A binder for this site on a lipocalin-like protein from Hymenobacter has to satisfy two kinds of chemistry at once. The target's strands display aromatic and other nonpolar side chains, which favor burial, while among and beside them lie hydroxyl groups and charges, which need either water or a polar partner. All the structures and effects on binding described here come from computation, not measurement.

Target sequence: MKRTSLLPVLLGLAAGLSSCEKNEELPENIQWLTAKNWRMSANVTTFVYATGNARRDVDNYSVSPACDLDDFWQFAPDHALRIDEGASKCEAAAPQVNLAQWQLDAANHTLSVIGSSVRTYELLELTASTLKFKQDNGLSPLDGAPYYTTYTFTSF

Starting binder, a miniprotein of 69 residues: QKKEIILEVFKKVEKNGNDKEGVKEIIKAIRKEFDSQEASSLVALLEFLVEEYGPKKAIKKLKEYFERQ

Modelled complex:
């Protein structure tokens, strides 16, 4: 008589697949990024003159429309990024939430935002309260001098 | 296309001869056609050019910048 002892194997596989911990710790930087909402608190464009000795900073925050300043970002652990228009929209017909994806490459200090196009930023700072990153804008019409924009977001 | 829309605004502004109001119209068009992050960088560039060269030359220089892209 042959024994039908396949039941223990199925039980073992099911137990192994169902043993995932629900409270698995994320890396600390991912915990900070995903725990709170983020609102822009500084926006500065820097022009580097062709000589490389002089810099000019332009404060974009102080001249931004109020409807852009109440936007906030939400990074989800599943890599969804929600960009919420906040209390006011600059255009009434615009969606309240724009959906994108995010990737963080801590080894190379990059944050990527993936929507209709991919934007890759240099990550300058990430703490529980501060997210700072830089966009390279390339060469300006000021004798081909580099210019870049530094964004600061504060959690809330 | 955003580039073509913006260049038509430049042509219109250059014909009007009121360069200060032309700068305001270009800023409005930039904020309408570009997302807030890209618009901020472009507005910073335009306002810096206005400070360096005055509004008439700034409009011309930014138009040429868009034409080269």
């Amino acid at each position: 008589m042959k024994r039908t002892s396949l039941l223990p194997v199925l039980l073992g596989l099911a137990a192994g697949l169902s043993s995932c911990e629900k409270n698995e710790e994320l890396p600390e930087n991912i915990q900070w990024l995903t725990a709170k909402n983020w609102r822009m608190s500084a926006n500065v464009t820097t022009f580097v003159y062709a000589t490389g000795n002089a810099r000019r900073d332009v404060d974009n925050y102080s001249v931004s429309p109020a409807c852009d300043l109440d936007d906030f970002w939400q990074f989800a652990p599943d890599h969804a990024l929600r960009i919420d228009e906040g209390a006011s929209k600059c255009e009434a017909a615009a969606p309240q939430v724009n959906l994108a994806q995010w990737q963080l490459d801590a080894a190379n200090h990059t944050l990527s935002v993936i929507g209709s196009s991919v934007r890759t930023y240099e990550l300058l700072e990430l703490t529980a309260s501060t997210l700072k990153f830089k966009q390279d804008n390339g060469l300006s019409p000021l004798d081909g001098a580099p210019y870049y924009t530094t964004y600061t977001f504060t959690s809330f | 296309q955003k580039k073509e829309i913006i260049l038509e605004v430049f042509k219109k502004v250059e014909k009007n001869g009121n360069d200060k109001e032309g700068v305001k119209e270009i800023i409005k068009a930039i904020r309408k056609e570009f997302d807030s992050q890209e618009a901020s960088s472009l507005v910073a560039l335009l306002e810096f050019l206005v400070e360096e060269y005055g509004p008439k030359k700034a409009i011309k220089k930014l138009k040429e910048y868009f034409e080269r892209q």

The binder meets the target mainly through its third helix. Each step changes the template, meaning the best binder so far, and is judged against it.

The first step is p.Ala44Met + p.Tyr65Ile. Ala44, in helix 3, rests against target Thr45 and Val58; Tyr65, in helix 4, touches target Pro141 and hydrogen-bonds to Tyr147. The pair is predicted to be very harmful. No reliable binding geometry emerges, and the blame cannot be assigned to either change.

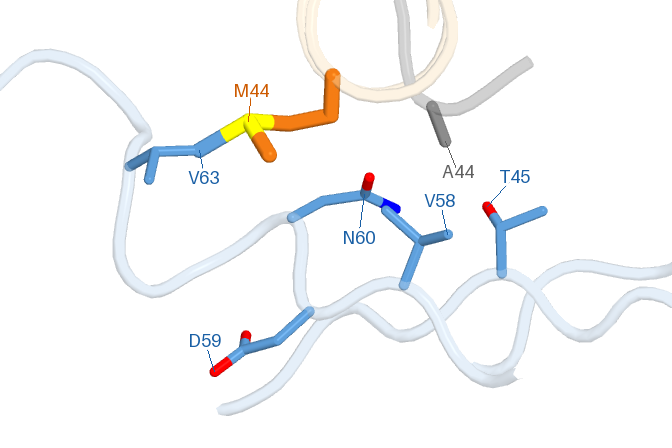
The p.Ala44Met change near target Thr45, Val58 and Asn60, with the old side chain gray, the new one orange and target residues blue. Each close-up shows one of several predicted models, with close polar atoms joined by dashes; the text follows the consensus of the predictions, so the two can differ.

Next, p.Leu45Ile alters a helix 3 leucine lying against target Phe47 and Pro141. The result is a poorer predicted binder, which cannot be placed on the target with confidence. Isoleucine matches leucine in size but branches nearer the backbone, so shape may matter here.

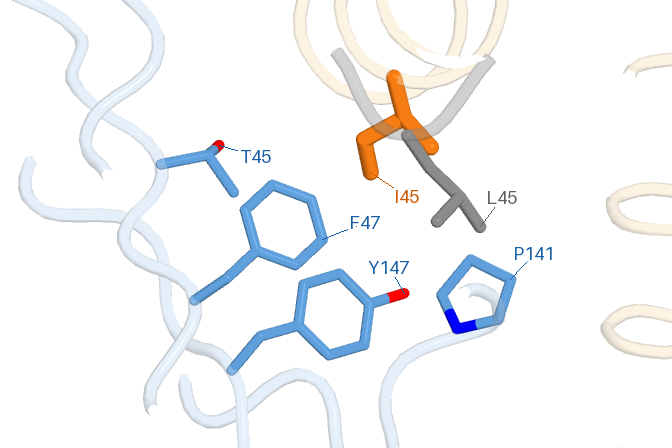
The p.Leu45Ile change beside target Phe47, Pro141 and Tyr147.

The change p.Glu38Asp shortens a helix 3 side chain that forms a salt bridge with target Arg119. It is predicted to be helpful and enters the template. Aspartate keeps the bridge, while binder Gln37 loses its hydrogen bond to the same arginine. A shorter chain may sacrifice less freedom on pairing, but the contacts alone do not explain the gain.

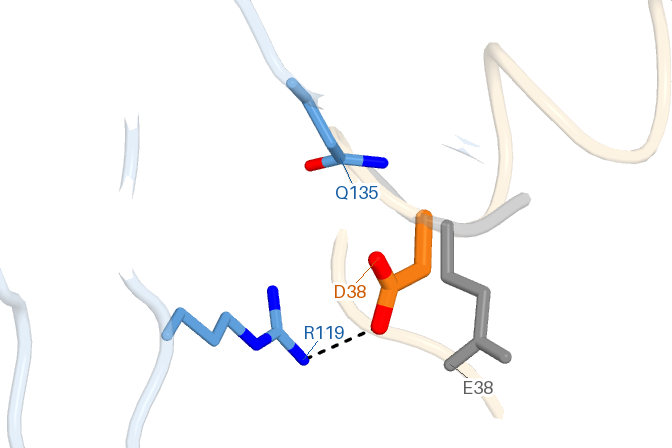
The p.Glu38Asp change with target Arg119 and Gln135.

With p.Leu45Trp, a large aromatic group replaces the leucine touching target Phe47 and Pro141. The modelled interface deteriorates sharply, and no dependable arrangement is found. The rigid indole probably cannot fit the space that leucine occupies.

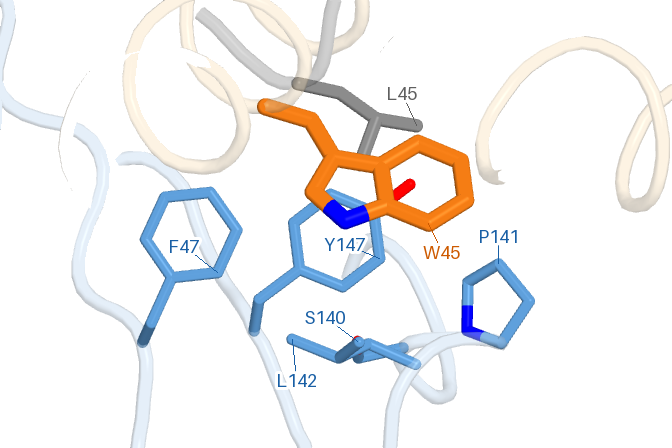
The p.Leu45Trp change beside target Phe47, Pro141 and Leu142.

The change p.Phe34Met falls in the binder loop before helix 3, where phenylalanine has no lasting contact with the target. The variant is a better predicted binder and becomes the template. Methionine has no lasting contact either, so any benefit is presumably indirect, perhaps through how the loop seats the helix.

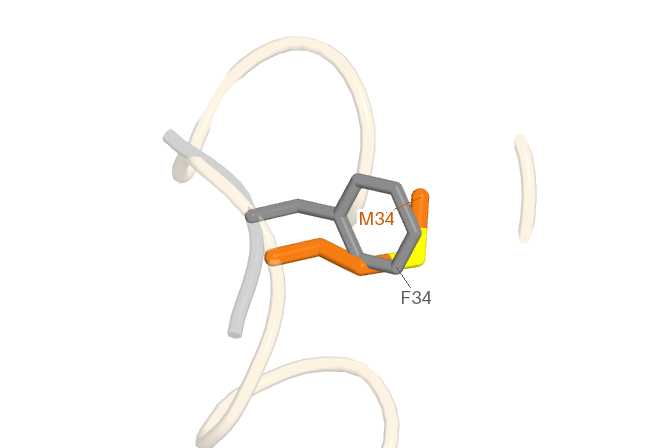
The p.Phe34Met change, with no target residue near enough to draw.

On this new template, p.Leu45Ile is tried again, at the leucine that still meets target Phe47 and Pro141. It is predicted to destabilize the complex greatly, leaving the binder's placement uncertain. Branching at the beta carbon suits helices less well and moves bulk toward the backbone, and either effect could contribute.

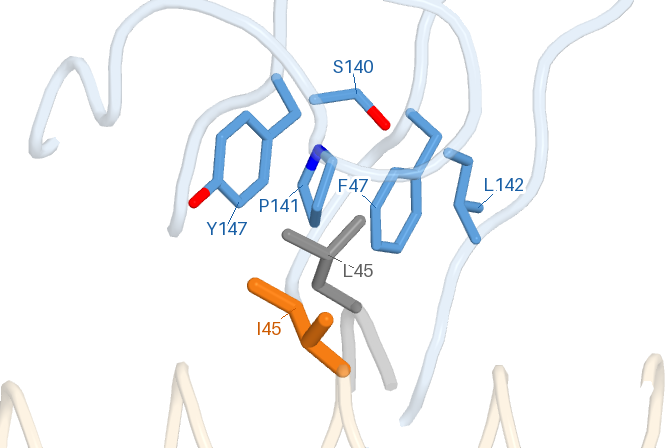
The p.Leu45Ile change among target Phe47, Ser140, Pro141 and Leu142.

An unbranched, flexible chain takes over leucine's place against target Phe47 and Pro141 in p.Leu45Met. This is expected to hurt badly. Methionine keeps both partners and also reaches target Ser140 and Tyr147, so lost contacts are not the explanation. Touching more residues need not mean fitting them better.

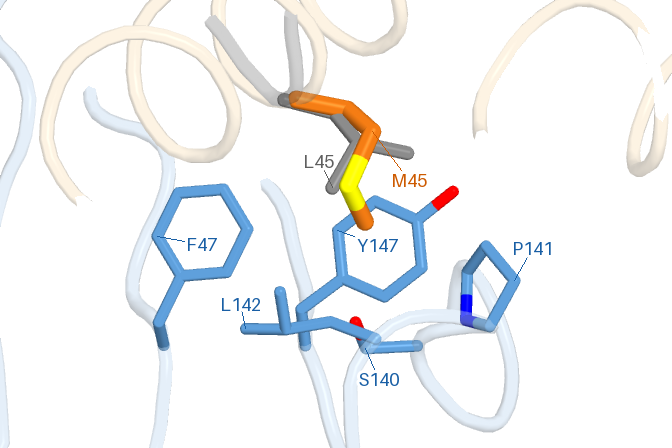
The p.Leu45Met change with target Phe47, Ser140, Pro141 and Tyr147.

The change p.Leu45Phe offers an aromatic ring to the leucine's partners, target Phe47 and Pro141. It gives a far poorer predicted binder with no trustworthy docked structure. Rings can stack favorably, but a flat ring apparently cannot reproduce the fit of leucine's forked tip.

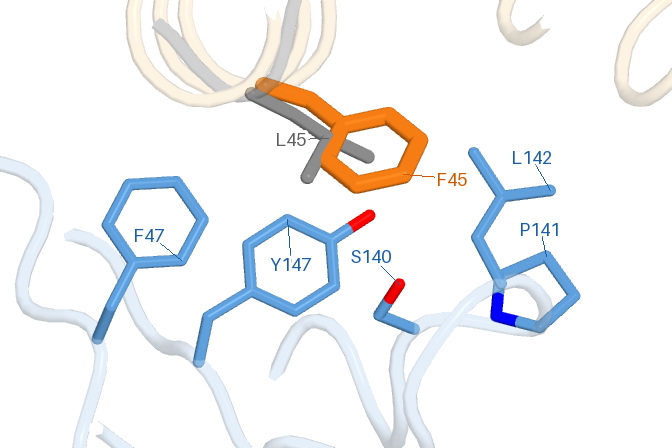
The p.Leu45Phe change near target Phe47, Pro141 and Tyr147.

The step p.Ala44Gly + p.Glu51Trp removes the methyl group facing target Thr45 and Val58 and replaces the helix 3 glutamate paired with target Arg56. Together they are predicted to be very harmful, and the binding mode is unresolved. Glycine may loosen the helix, and tryptophan cannot form a salt bridge, but their effects are not separated.

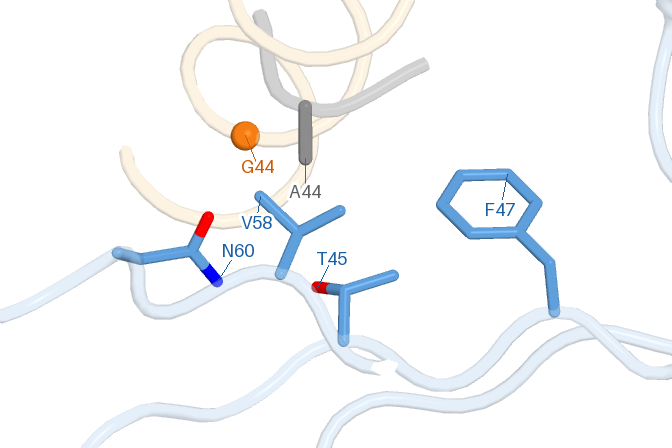
The p.Ala44Gly change with target Thr45, Phe47, Val58 and Asn60.

In p.Gln37Glu + p.Leu45Val, the glutamine, early in helix 3, lies against target Trp73 and Tyr151 and hydrogen-bonds to Tyr121, while the leucine meets target Phe47 and Pro141. The modelled interface deteriorates severely, with no clear geometry left to inspect. A charge among aromatic rings and a shorter, beta-branched residue at position 45 are both plausible causes.

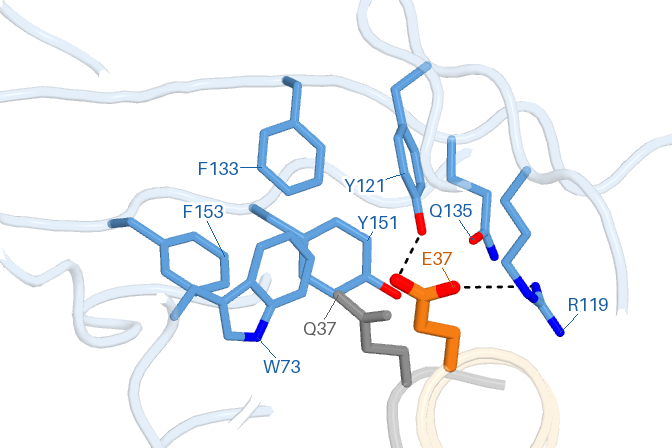
The p.Gln37Glu change amid target Trp73, Tyr121, Phe133 and Tyr151.

The change p.Leu45Pro substitutes a cyclic residue for the leucine contacting target Phe47 and Pro141. It is predicted to destabilize the complex strongly, and no convincing bound structure results. Proline lacks the backbone amide hydrogen that a helix uses, so it probably distorts helix 3 besides giving up leucine's packing.

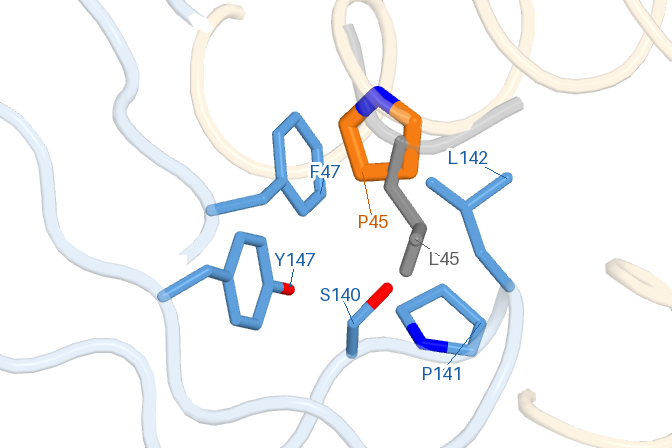
The p.Leu45Pro change beside target Phe47, Pro141 and Leu142.

With p.Gln37Met, a nonpolar chain of similar length replaces the glutamine that touches target Trp73 and Tyr151 and hydrogen-bonds to Tyr121. The modelled interface improves greatly, and the change is carried forward. Methionine nestles among target Met40, Trp73, Phe133 and Tyr151, and its backbone retains a hydrogen bond to Tyr151. The bond to Tyr121 disappears, as does the salt bridge from binder Asp35 to target Arg119. Filling this largely aromatic pocket without having to strip water from an amide seems to outweigh both losses.

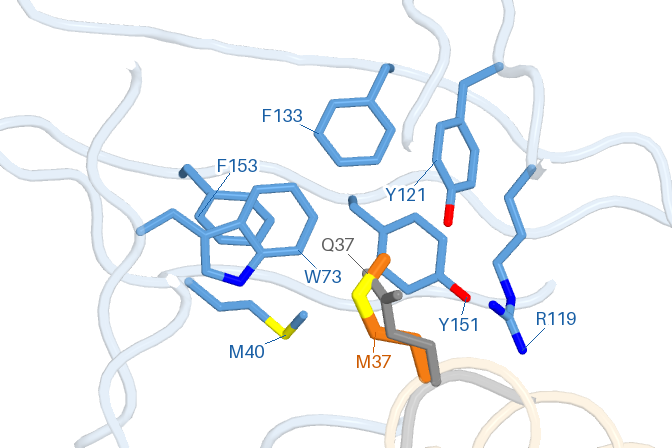
The p.Gln37Met change among target Met40, Trp73, Phe133 and Tyr151.

The step p.Ser36Lys + p.Tyr53Leu alters opposite ends of helix 3, where serine touches target Asp68 and tyrosine touches target Leu142. The pair is predicted to stabilize the complex, and both changes join the template. Lysine forms salt bridges with target Asp68, Asp71 and Glu85, while leucine keeps the Leu142 contact. Elsewhere, binder Ser41 gains a hydrogen bond to target Tyr151, and binder Leu45 and Glu51 settle against target Tyr147 and Arg56, respectively. Matching an acidic patch with a positive charge is an attractive explanation, although neither change is tested alone.

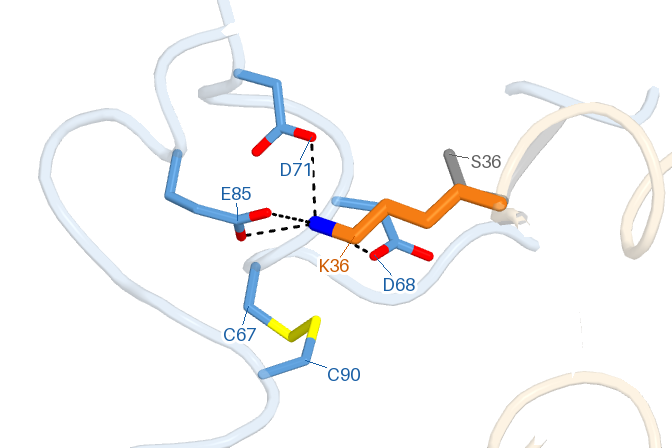
The p.Ser36Lys change with target Asp68, Asp71 and Glu85.

The change p.Ala44Arg puts a long, charged chain where alanine meets target Thr45 and Val58. It is expected to hurt greatly. Arginine leaves those partners to touch and hydrogen-bond with target Asn60. Binder Arg31 loses its contact with target Pro65, binder Met37 its contact with target Met40, and binder Ser40 its hydrogen bond to target Asn43. Such scattered losses suggest that bulk here shifts the binder on the sheet.

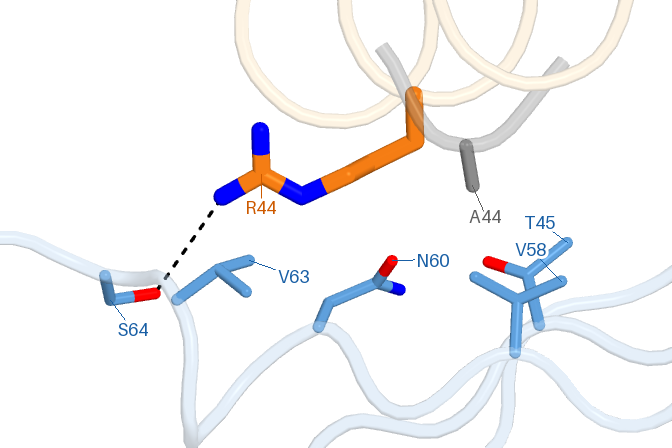
The p.Ala44Arg change near target Thr45, Val58 and Asn60.

In p.Asp38Glu + p.Ser41Asp, the acid paired with target Arg119 regains its original length, and a carboxylate replaces the helix 3 hydroxyl bonded to target Thr149 and Tyr151. This is a poorer predicted binder. Glu38 keeps the salt bridge, and Asp41 keeps serine's partners while adding target Gln135. However, binder Met37 loses its contact with target Met40 and its backbone bond to Tyr151, and binder Ser40 parts from target Asn60. Burying a charge may cost more than the added bond repays, though the reversal at position 38 could also be responsible.

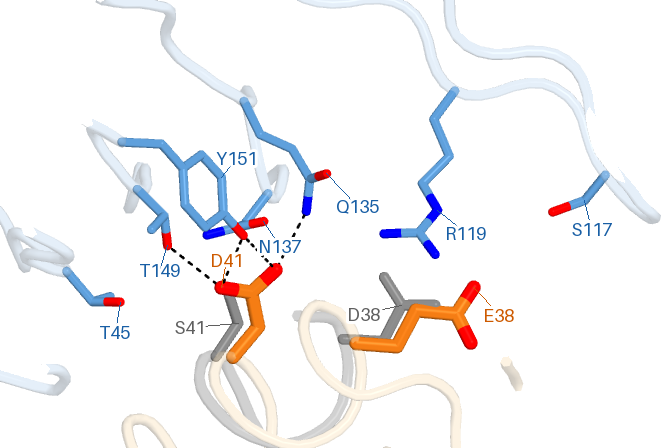
The p.Asp38Glu + p.Ser41Asp changes with target Arg119, Gln135, Thr149 and Tyr151.

At the binder's amino terminus, p.Gln1Gly removes a side chain with no persistent target contact. The change is predicted to be harmless but brings no gain, so the template stands. Glycine likewise engages nothing on the target, which probably accounts for the indifference.

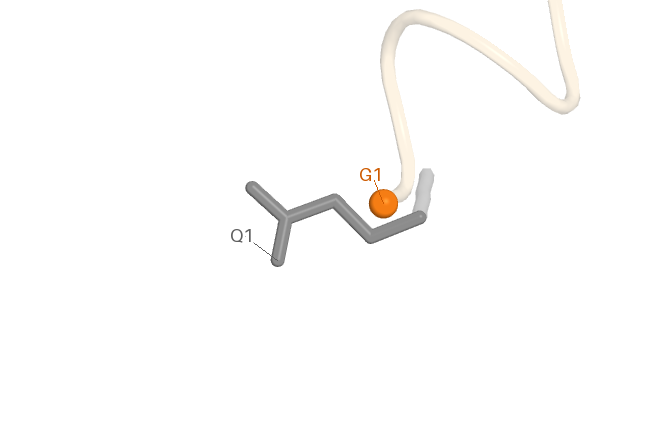
The p.Gln1Gly change, with no target residue close enough to show.

The change p.Tyr65His shrinks the helix 4 ring that lies against target Pro141 and Tyr147 and hydrogen-bonds to the latter. Predicted binding is essentially unchanged, and tyrosine stays. Histidine preserves the Pro141 contact and the hydrogen bond, which may be what this position chiefly needs. Meanwhile, binder Leu49 gains contact with target Pro141, and binder Glu51 loses its close packing against target Arg56.

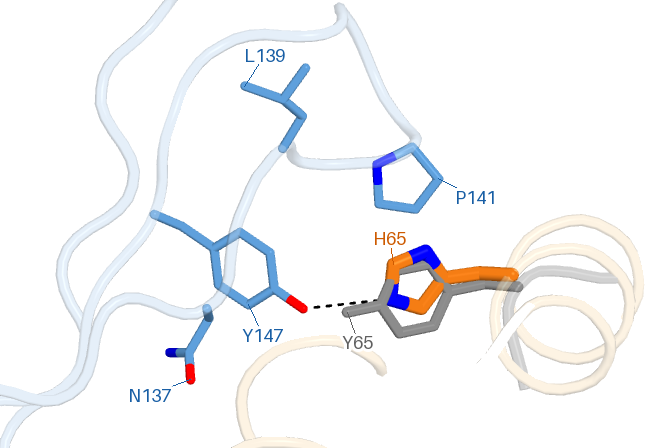
The p.Tyr65His change beside target Pro141 and Tyr147.

The best design overall carries p.Phe34Met + p.Ser36Lys + p.Gln37Met + p.Glu38Asp + p.Tyr53Leu. It is a far better predicted binder than the starting design, and its interface is modelled with confidence.

Final binder sequence: QKKEIILEVFKKVEKNGNDKEGVKEIIKAIRKEMDKMDASSLVALLEFLVEELGPKKAIKKLKEYFERQ

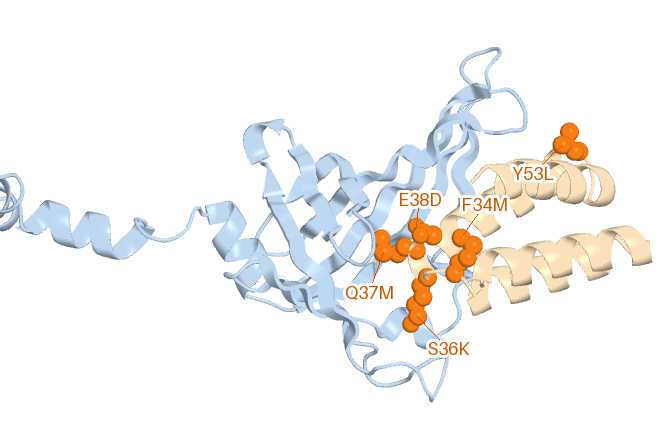
The whole final complex, with the target pale blue, the binder pale orange and side chains that differ from the start as orange spheres.

For this target, the predictions favor a helix whose nonpolar side chains closely match the surface in shape. Methionine at binder position 37 suits the pocket lined by target Trp73, Phe133 and Tyr151, and a small alanine at 44 suits the close approach to target Thr45 and Val58. Leucine at 45, against target Phe47 and Pro141, outperforms every replacement tried. Binder Phe48, Leu49 and Leu53 extend the nonpolar surface around target Leu142, although the first two are never varied.

Around this core, the predictions favor complementary polar groups: aspartate at binder position 38 for target Arg119, serine at 41 for target Thr149 and Tyr151, and a hydrogen-bonding ring at 65, either tyrosine or histidine, for target Tyr147. Lysine at 36 complements the target's acidic patch, and glutamate at 51 pairs with target Arg56, though the evidence at positions 36, 41 and 51 comes only from paired changes. The predictions argue against reshaping binder Leu45, placing a long charged chain at 44, or gaining a hydrogen bond at the expense of the packing around binder Met37.